# Fitting a helical minibinder to a WXG100 protein

A long, partly oily helical surface poses an awkward chemical problem. A binder has to cover the exposed hydrocarbon with side chains of suitable size while also accommodating the charged and polar groups scattered alongside it. Here that surface belongs to a WXG100 family type VII secretion target from Ilumatobacter sp., and its partner is an 89-residue minibinder.

Target sequence: MANFTGMDIPAVRNLSKQLKGRADEIQTISQQLTSQLDSTPWKGPDRQQFHGEWNGRYRQALNTVVQGLEQASQTAQRNADEQEQASSR

Starting binder: DDDAADAAVLDEILRRYRRFRRLARAFRGNPILLTLLSIIRDAVELARRLPQVRRIVREIARPLFEVIRGIIRFLLRAARASRRRRRDD

Backbone model:
Amino acid sequence: MANFTGMDIPAVRNLSKQLKGRADEIQTISQQLTSQLDSTPWKGPDRQQFHGEWNGRYRQALNTVVQGLEQASQTAQRNADEQEQASSR
Amino acid sequence: DDDAADAAVLDEILRRYRRFRRLARAFRGNPILLTLLSIIRDAVELARRLPQVRRIVREIARPLFEVIRGIIRFLLRAARASRRRRRDD
């Protein structure tokens, strides 16, 4: 089978672990950004608007990213396991 | 063949990533932006190796770029507000 279409199992496992770690980091990023918003000295309608967008749209967007990263990580790990089992026969 | 279309999508995501990475240099030392950008890079790297996650990567890239753009906009407005106060003082 052509090596180009074959899986680089170690690279896929590494990326799977990295993406899972990134999903965990997004919880920290949410808290850090909330703290930066709370400590920013500017006031006025622009701040109020961003604060509303953060609590609604941007937090929802990050939740979507977390779900997608976990799905991609699980898919990658499963495919790497299947390829390793097929190769060990 | 789907390989050419998939390569175009991943190339577009990488072009946008590079553009935002250049913009993020103005906020040197901001770990939130660096982490979000590295997520895009890592996700694209996985999608190149594992076609089964390409749809997931497309689905998370847009909300990720939306959040990155929002954070950059927030940081630019905070910097402008800080400069105005210094000049007025």

All structures and binding outcomes here are computed predictions, not laboratory measurements. Each mutant is built on, and compared with, the best design so far, called the reference.

## 1. What does methionine do in the loop?

L50->M alters a residue between the binder's second and third helices, where leucine rests against target A76 and N79.

Result: Predicted affinity is about the same. Methionine keeps those neighbors and also reaches target V12 and T75, but the wider reach brings no evident benefit. The starting design remains the reference.

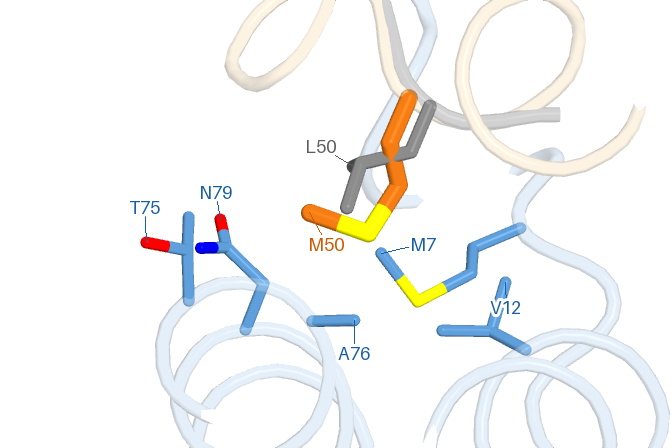
L50->M near target V12, T75, A76 and N79, with the old side chain gray, the new one orange and target residues blue. Dashes in these pictures mark polar contacts in a single prediction; the description keeps to bonds found in a majority of the models.

## 2. Does an unbranched side chain suit position 39?

I39->M replaces an isoleucine in the binder's second helix that nestles against target R22, I26 and L69.

Result: The mutant performs comparably in silico and is not kept. Methionine retains R22 and I26 but loses L69, suggesting some tolerance in how this space is filled.

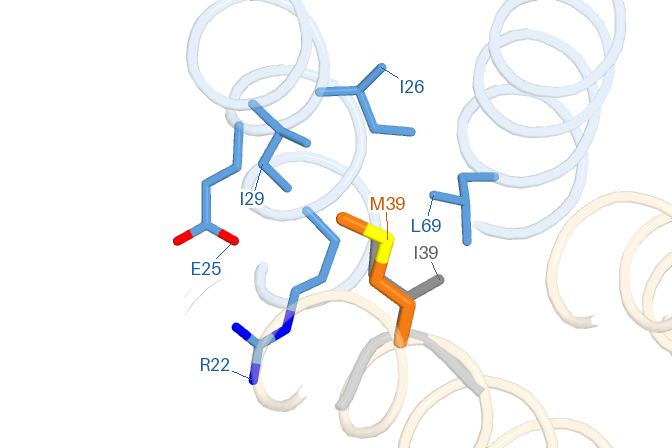
I39->M among target R22, E25, I26, I29 and L69.

## 3. What happens without a side chain at 45?

E45->G removes a second-helix glutamate that leans on target L15.

Result: Predicted affinity hardly moves, so the reference stands. Glycine only grazes L15. Meanwhile binder R49 trades target V12 for a salt bridge with D8, and binder F74 loses target T40. The glutamate appears dispensable.

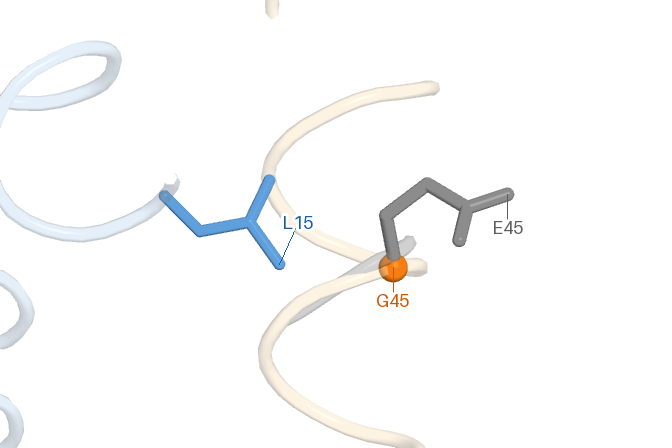
E45->G beside target L15.

## 4. How does arginine compare with alanine at 81?

A81->R puts a long, charged side chain late in the binder's third helix, where alanine touches target W42.

Result: The mutant is expected to be a stronger binder and becomes the reference. Arginine itself makes no lasting target contact, but nearby packing changes. Binder I71 moves from target L33 to F50, while binder F74 leaves L37 and T40 and picks up D46 and R47. The gain may come from this reseating of the helix.

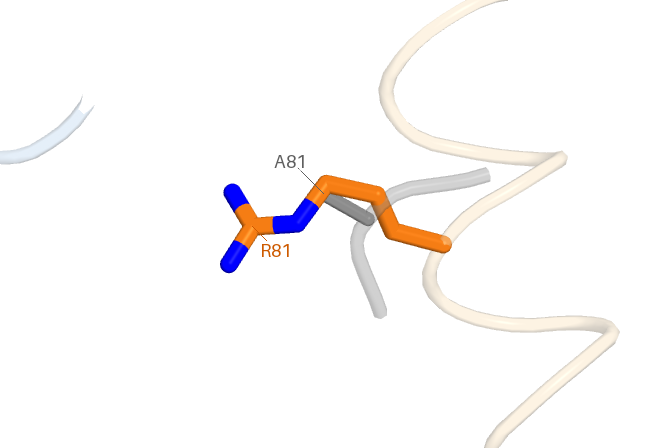
A81->R, with the old binder overlaid on the new pose and no target residue close enough to draw.

## 5. Can hydrocarbon stand in for a salt bridge?

D42->I replaces the second-helix aspartate that pairs with target R22.

Result: Predicted affinity is essentially unchanged, and aspartate stays. Isoleucine lies against target Q18 and L19, binder L46 loses L19, and binder T35 gains a hydrogen bond to target E25. The new contacts may offset the missing charge pair.

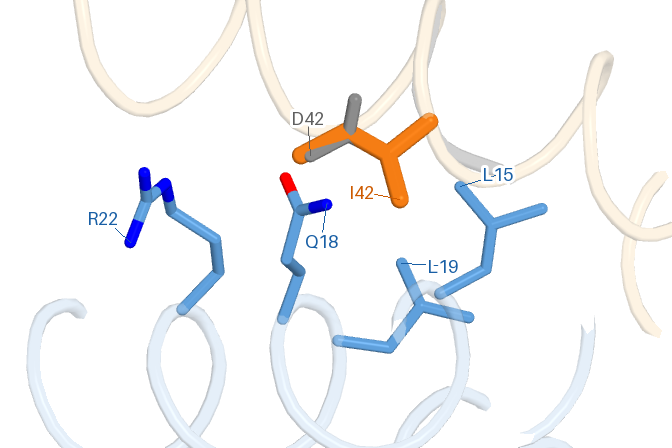
D42->I near target L15, Q18, L19 and R22.

## 6. What does a negative charge do at 38?

S38->E changes a serine in the binder's second helix that hydrogen-bonds to target R22.

Result: The mutant ties with the reference in silico and is set aside. Glutamate could in principle pair with arginine, but here it only brushes R22. Opposite charges need suitable geometry as well as proximity.

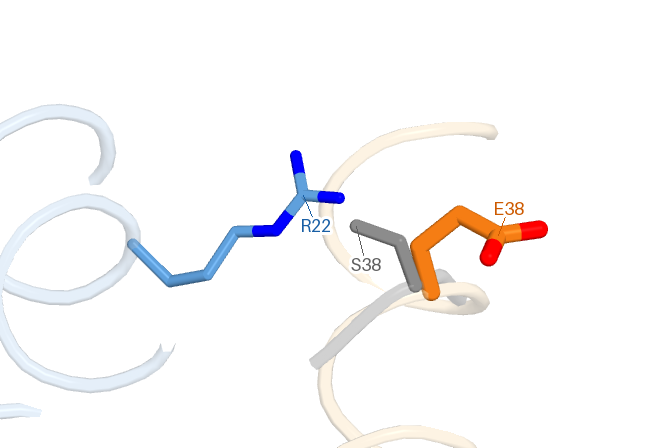
S38->E beside target R22.

## 7. Does size matter at position 79?

A79->L enlarges a residue in the binder's third helix that has no regular contact with the target.

Result: Expected binding strength stays level, and the replacement is dropped. Leucine does not engage the target either, so its extra hydrocarbon covers nothing there.

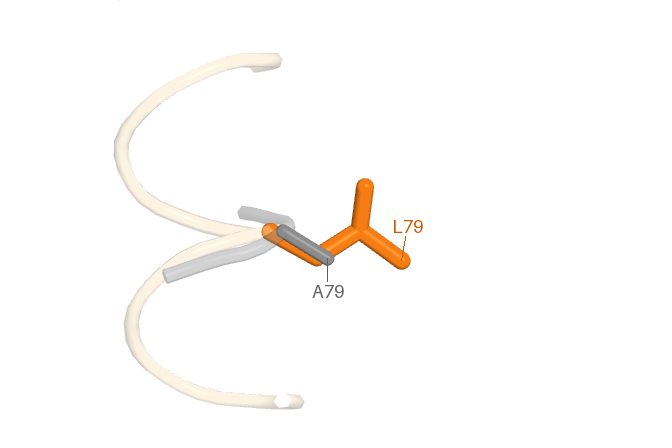
A79->L, with no target residue within drawing distance.

## 8. What does the arginine at 83 contribute?

R83->A removes a positive charge near the end of the binder's third helix, clear of the target.

Result: Predicted affinity is similar, so R83 stays. Alanine also remains clear. Elsewhere, binder F74 loses target D46, and binder D42 exchanges its R22 salt bridge for contact with L15, another hint that this bridge is optional.

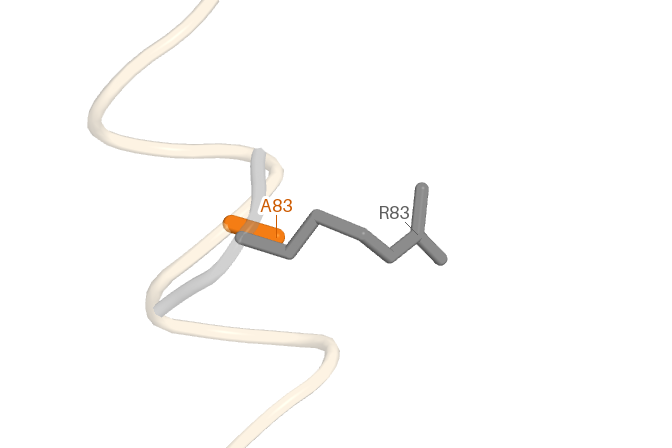
R83->A, with no target residue near enough to show.

## 9. How does threonine fare at 39?

I39->T substitutes a smaller, hydroxyl-bearing residue for the binder isoleucine that meets target R22, I26 and L69.

Result: Predicted affinity is higher, and this mutant, carrying both R81 and T39, becomes the reference. Threonine touches the same residues, so the contacts do not explain the gain. Since the longer methionine made no difference, one possibility is that a compact, partly polar side chain better suits this boundary between arginine and hydrocarbon.

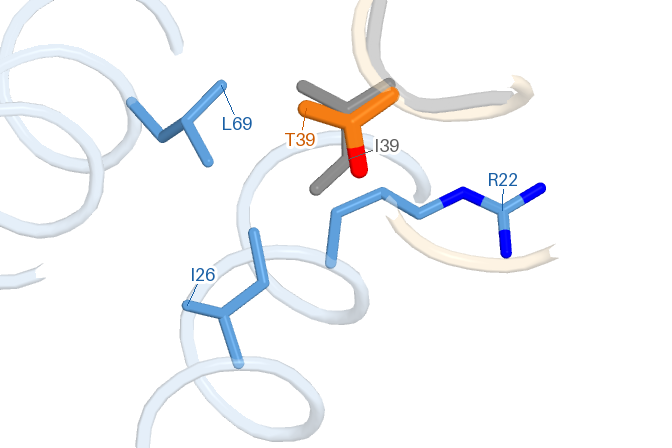
I39->T against target R22, I26 and L69.

## 10. Can position 56 carry a charge?

I56->E places an acid in the binder's third helix, where isoleucine covers target G68, Q71 and A72.

Result: In silico the two designs are about even, and isoleucine is retained. Glutamate loses G68 but keeps Q71 and A72. Its hydrocarbon stem may supply the packing while its charge stays in water.

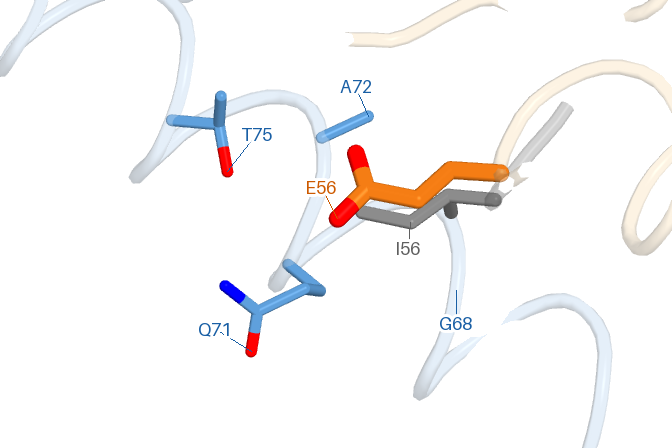
I56->E near target G68, Q71, A72 and T75.

## 11. What does leucine do at the rim?

E66->L replaces a third-helix glutamate that only skims target Y58.

Result: The mutant is expected to bind about as well as the reference and is not adopted. Leucine settles against target R57 and Y58, but this patch may be too exposed for the added packing to count.

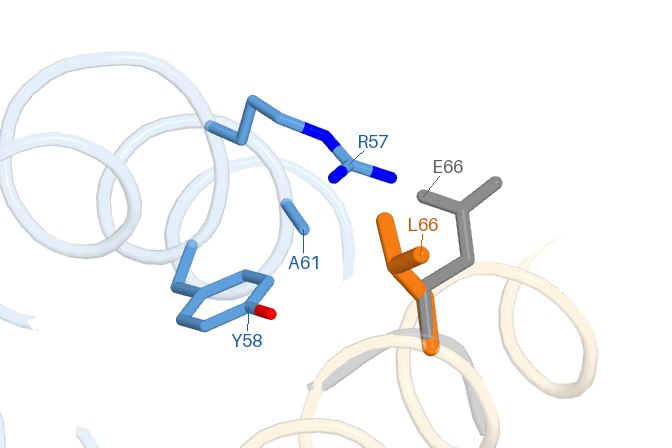
E66->L near target R57, Y58 and A61.

## 12. How does lysine compare with leucine at 46?

L46->K introduces a positive charge in the binder's second helix, where leucine sits among target L15, L19 and A76.

Result: The mutant underperforms by a wide margin in silico and is discarded. No reliable bound arrangement emerges, so its contacts cannot be described. The likely cause is that lysine's charged tip would have to shed water to enter a nonpolar pocket with no acid to pair with.

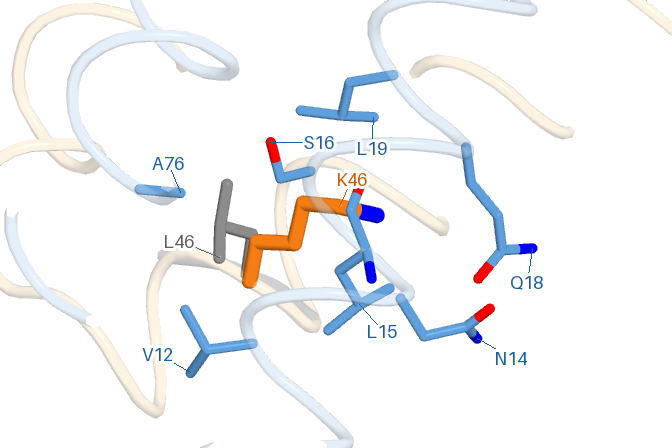
L46->K overlaid on the earlier design's pose, with target V12, L15, L19 and A76 among the residues drawn.

## 13. Does charge matter at 49?

R49->Q swaps a shorter, neutral residue for the second-helix arginine lying across target A11 and V12.

Result: Predicted affinity holds steady, and the reference is unchanged. Glutamine keeps V12 and gives up A11, suggesting that neither arginine's charge nor its full length is required.

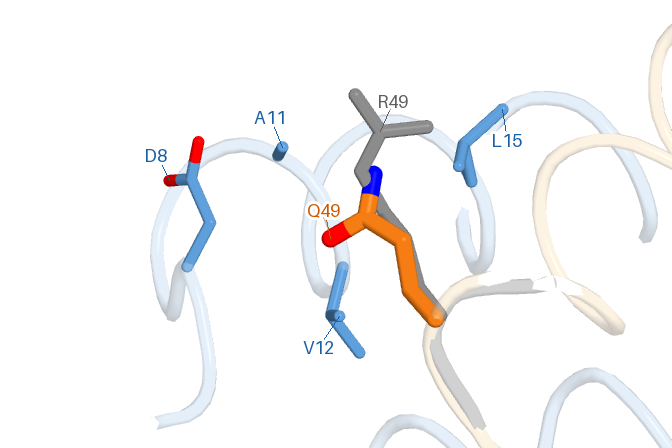
R49->Q near target D8, A11, V12 and L15.

## 14. What does a charge reversal in the first helix do?

D11->R changes a binder aspartate that lies away from the interface.

Result: There is no appreciable difference in predicted affinity, and D11 stays. Arginine likewise finds no target partner, which probably explains the indifference.

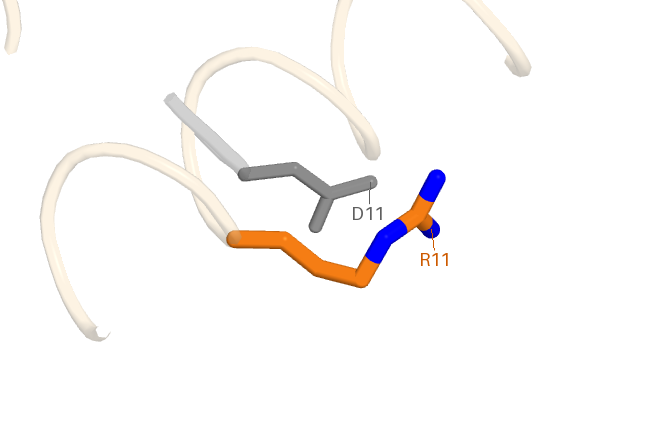
D11->R, with no target residue close enough to appear.

## 15. How does isoleucine at 42 behave alongside T39?

D42->I returns, now with threonine one turn away on the binder helix. The reference aspartate forms a salt bridge with target R22.

Result: Again the mutant is on a par with the reference in silico and is not kept. Isoleucine contacts target Q18, L19 and R22, and binder S38 gains a hydrogen bond to R22. Binder T35 loses target E25, binder Q52 loses its hydrogen bond to N79, and binder R41 no longer sits close to the like-charged R22. These changes seem to balance.

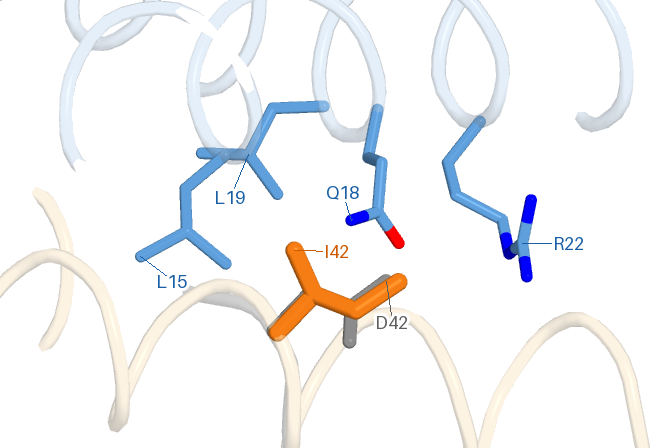
D42->I in the T39 background, near target L15, Q18, L19 and R22.

## 16. How does glutamate at 38 behave alongside T39?

S38->E is also repeated, in a reference whose serine makes only glancing contact with target R22.

Result: Predicted affinity is much the same, so serine remains. Glutamate is just as loosely engaged with R22, and again no salt bridge forms.

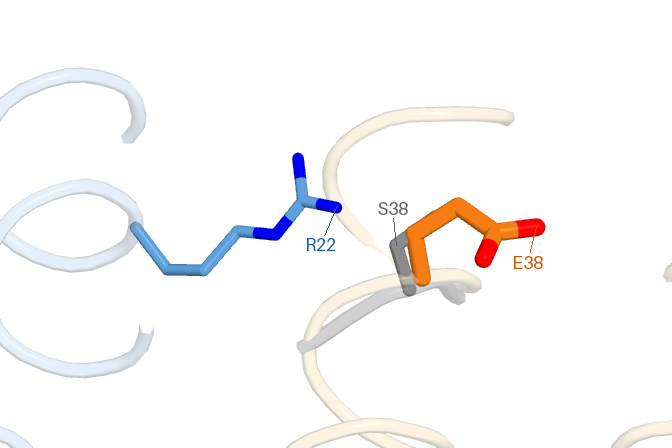
S38->E in the T39 background, beside target R22.

## 17. Does branching matter at 56?

I56->L rearranges the carbons of the binder side chain covering target G68, Q71 and A72.

Result: The mutant is expected to be neither a stronger nor a weaker binder, and is left behind. Leucine loses G68, while binder V53 and I60 lose target A72 and V65 respectively. Together with the glutamate mutant, this suggests a forgiving position.

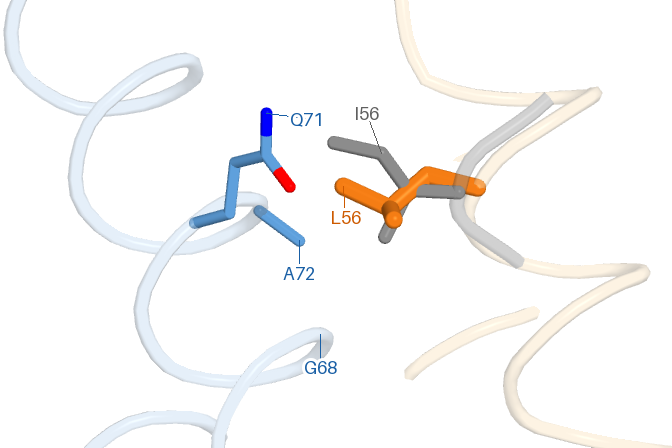
I56->L against target G68, Q71 and A72.

## 18. How does lysine compare with arginine at 81?

R81->K changes the shape of a positive binder side chain that, in the current reference, lightly brushes target P45 and D46.

Result: Predicted affinity is comparable, and arginine is retained. Lysine forms a salt bridge with D46, perhaps too exposed to water to add much. Either long, basic residue appears to serve.

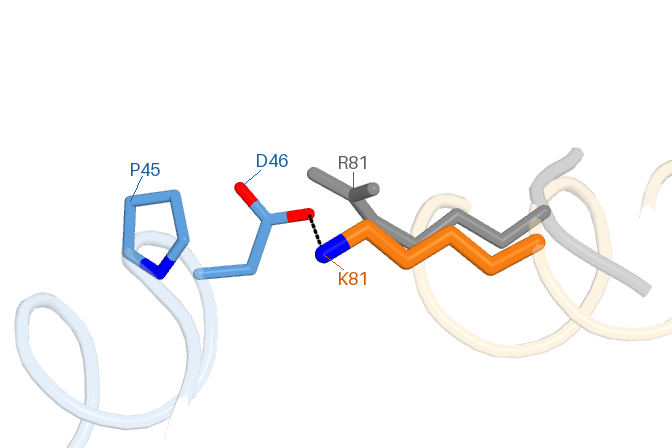
R81->K near target P45 and D46.

## What the target wants

The best design overall carries I39->T/A81->R. It outperforms the starting binder in silico, and its interface is predicted with confidence.

Final binder: DDDAADAAVLDEILRRYRRFRRLARAFRGNPILLTLLSTIRDAVELARRLPQVRRIVREIARPLFEVIRGIIRFLLRAARRSRRRRRDD

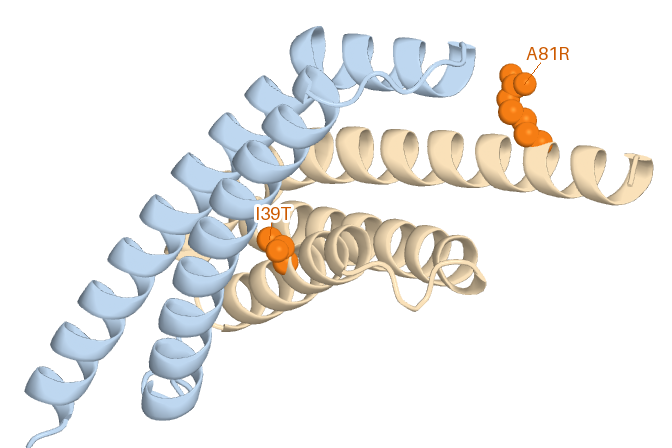
The final complex, with the target pale blue, the binder pale orange and the side chains that differ from the start as orange spheres.

The predictions favor a mostly nonpolar face across the binder's second and third helices. The clearest preference is at binder 46, where leucine fits against target L15, L19 and A76. Binder I32 and L36 cover target I29 and I26, while V53, I60, P63, L64 and V67 follow the target helix from T75 back to Y58. Binder I71 and F74 meet target F50. These other positions were never varied, so their importance is inferred from structure alone.

At binder 39, facing target R22, I26 and L69, the predictions favor small, polar threonine over isoleucine, and methionine offers no advantage. At 81 they favor a long, basic side chain over alanine, possibly for its effect on how the helix sits. Binder positions 38, 42, 45, 49, 50, 56 and 66 tolerate the alternatives tried.

The main thing to avoid is lysine at 46, and by inference other charges in that pocket. Extra packing or a new salt bridge at the rim is not, by itself, a reason to expect higher affinity.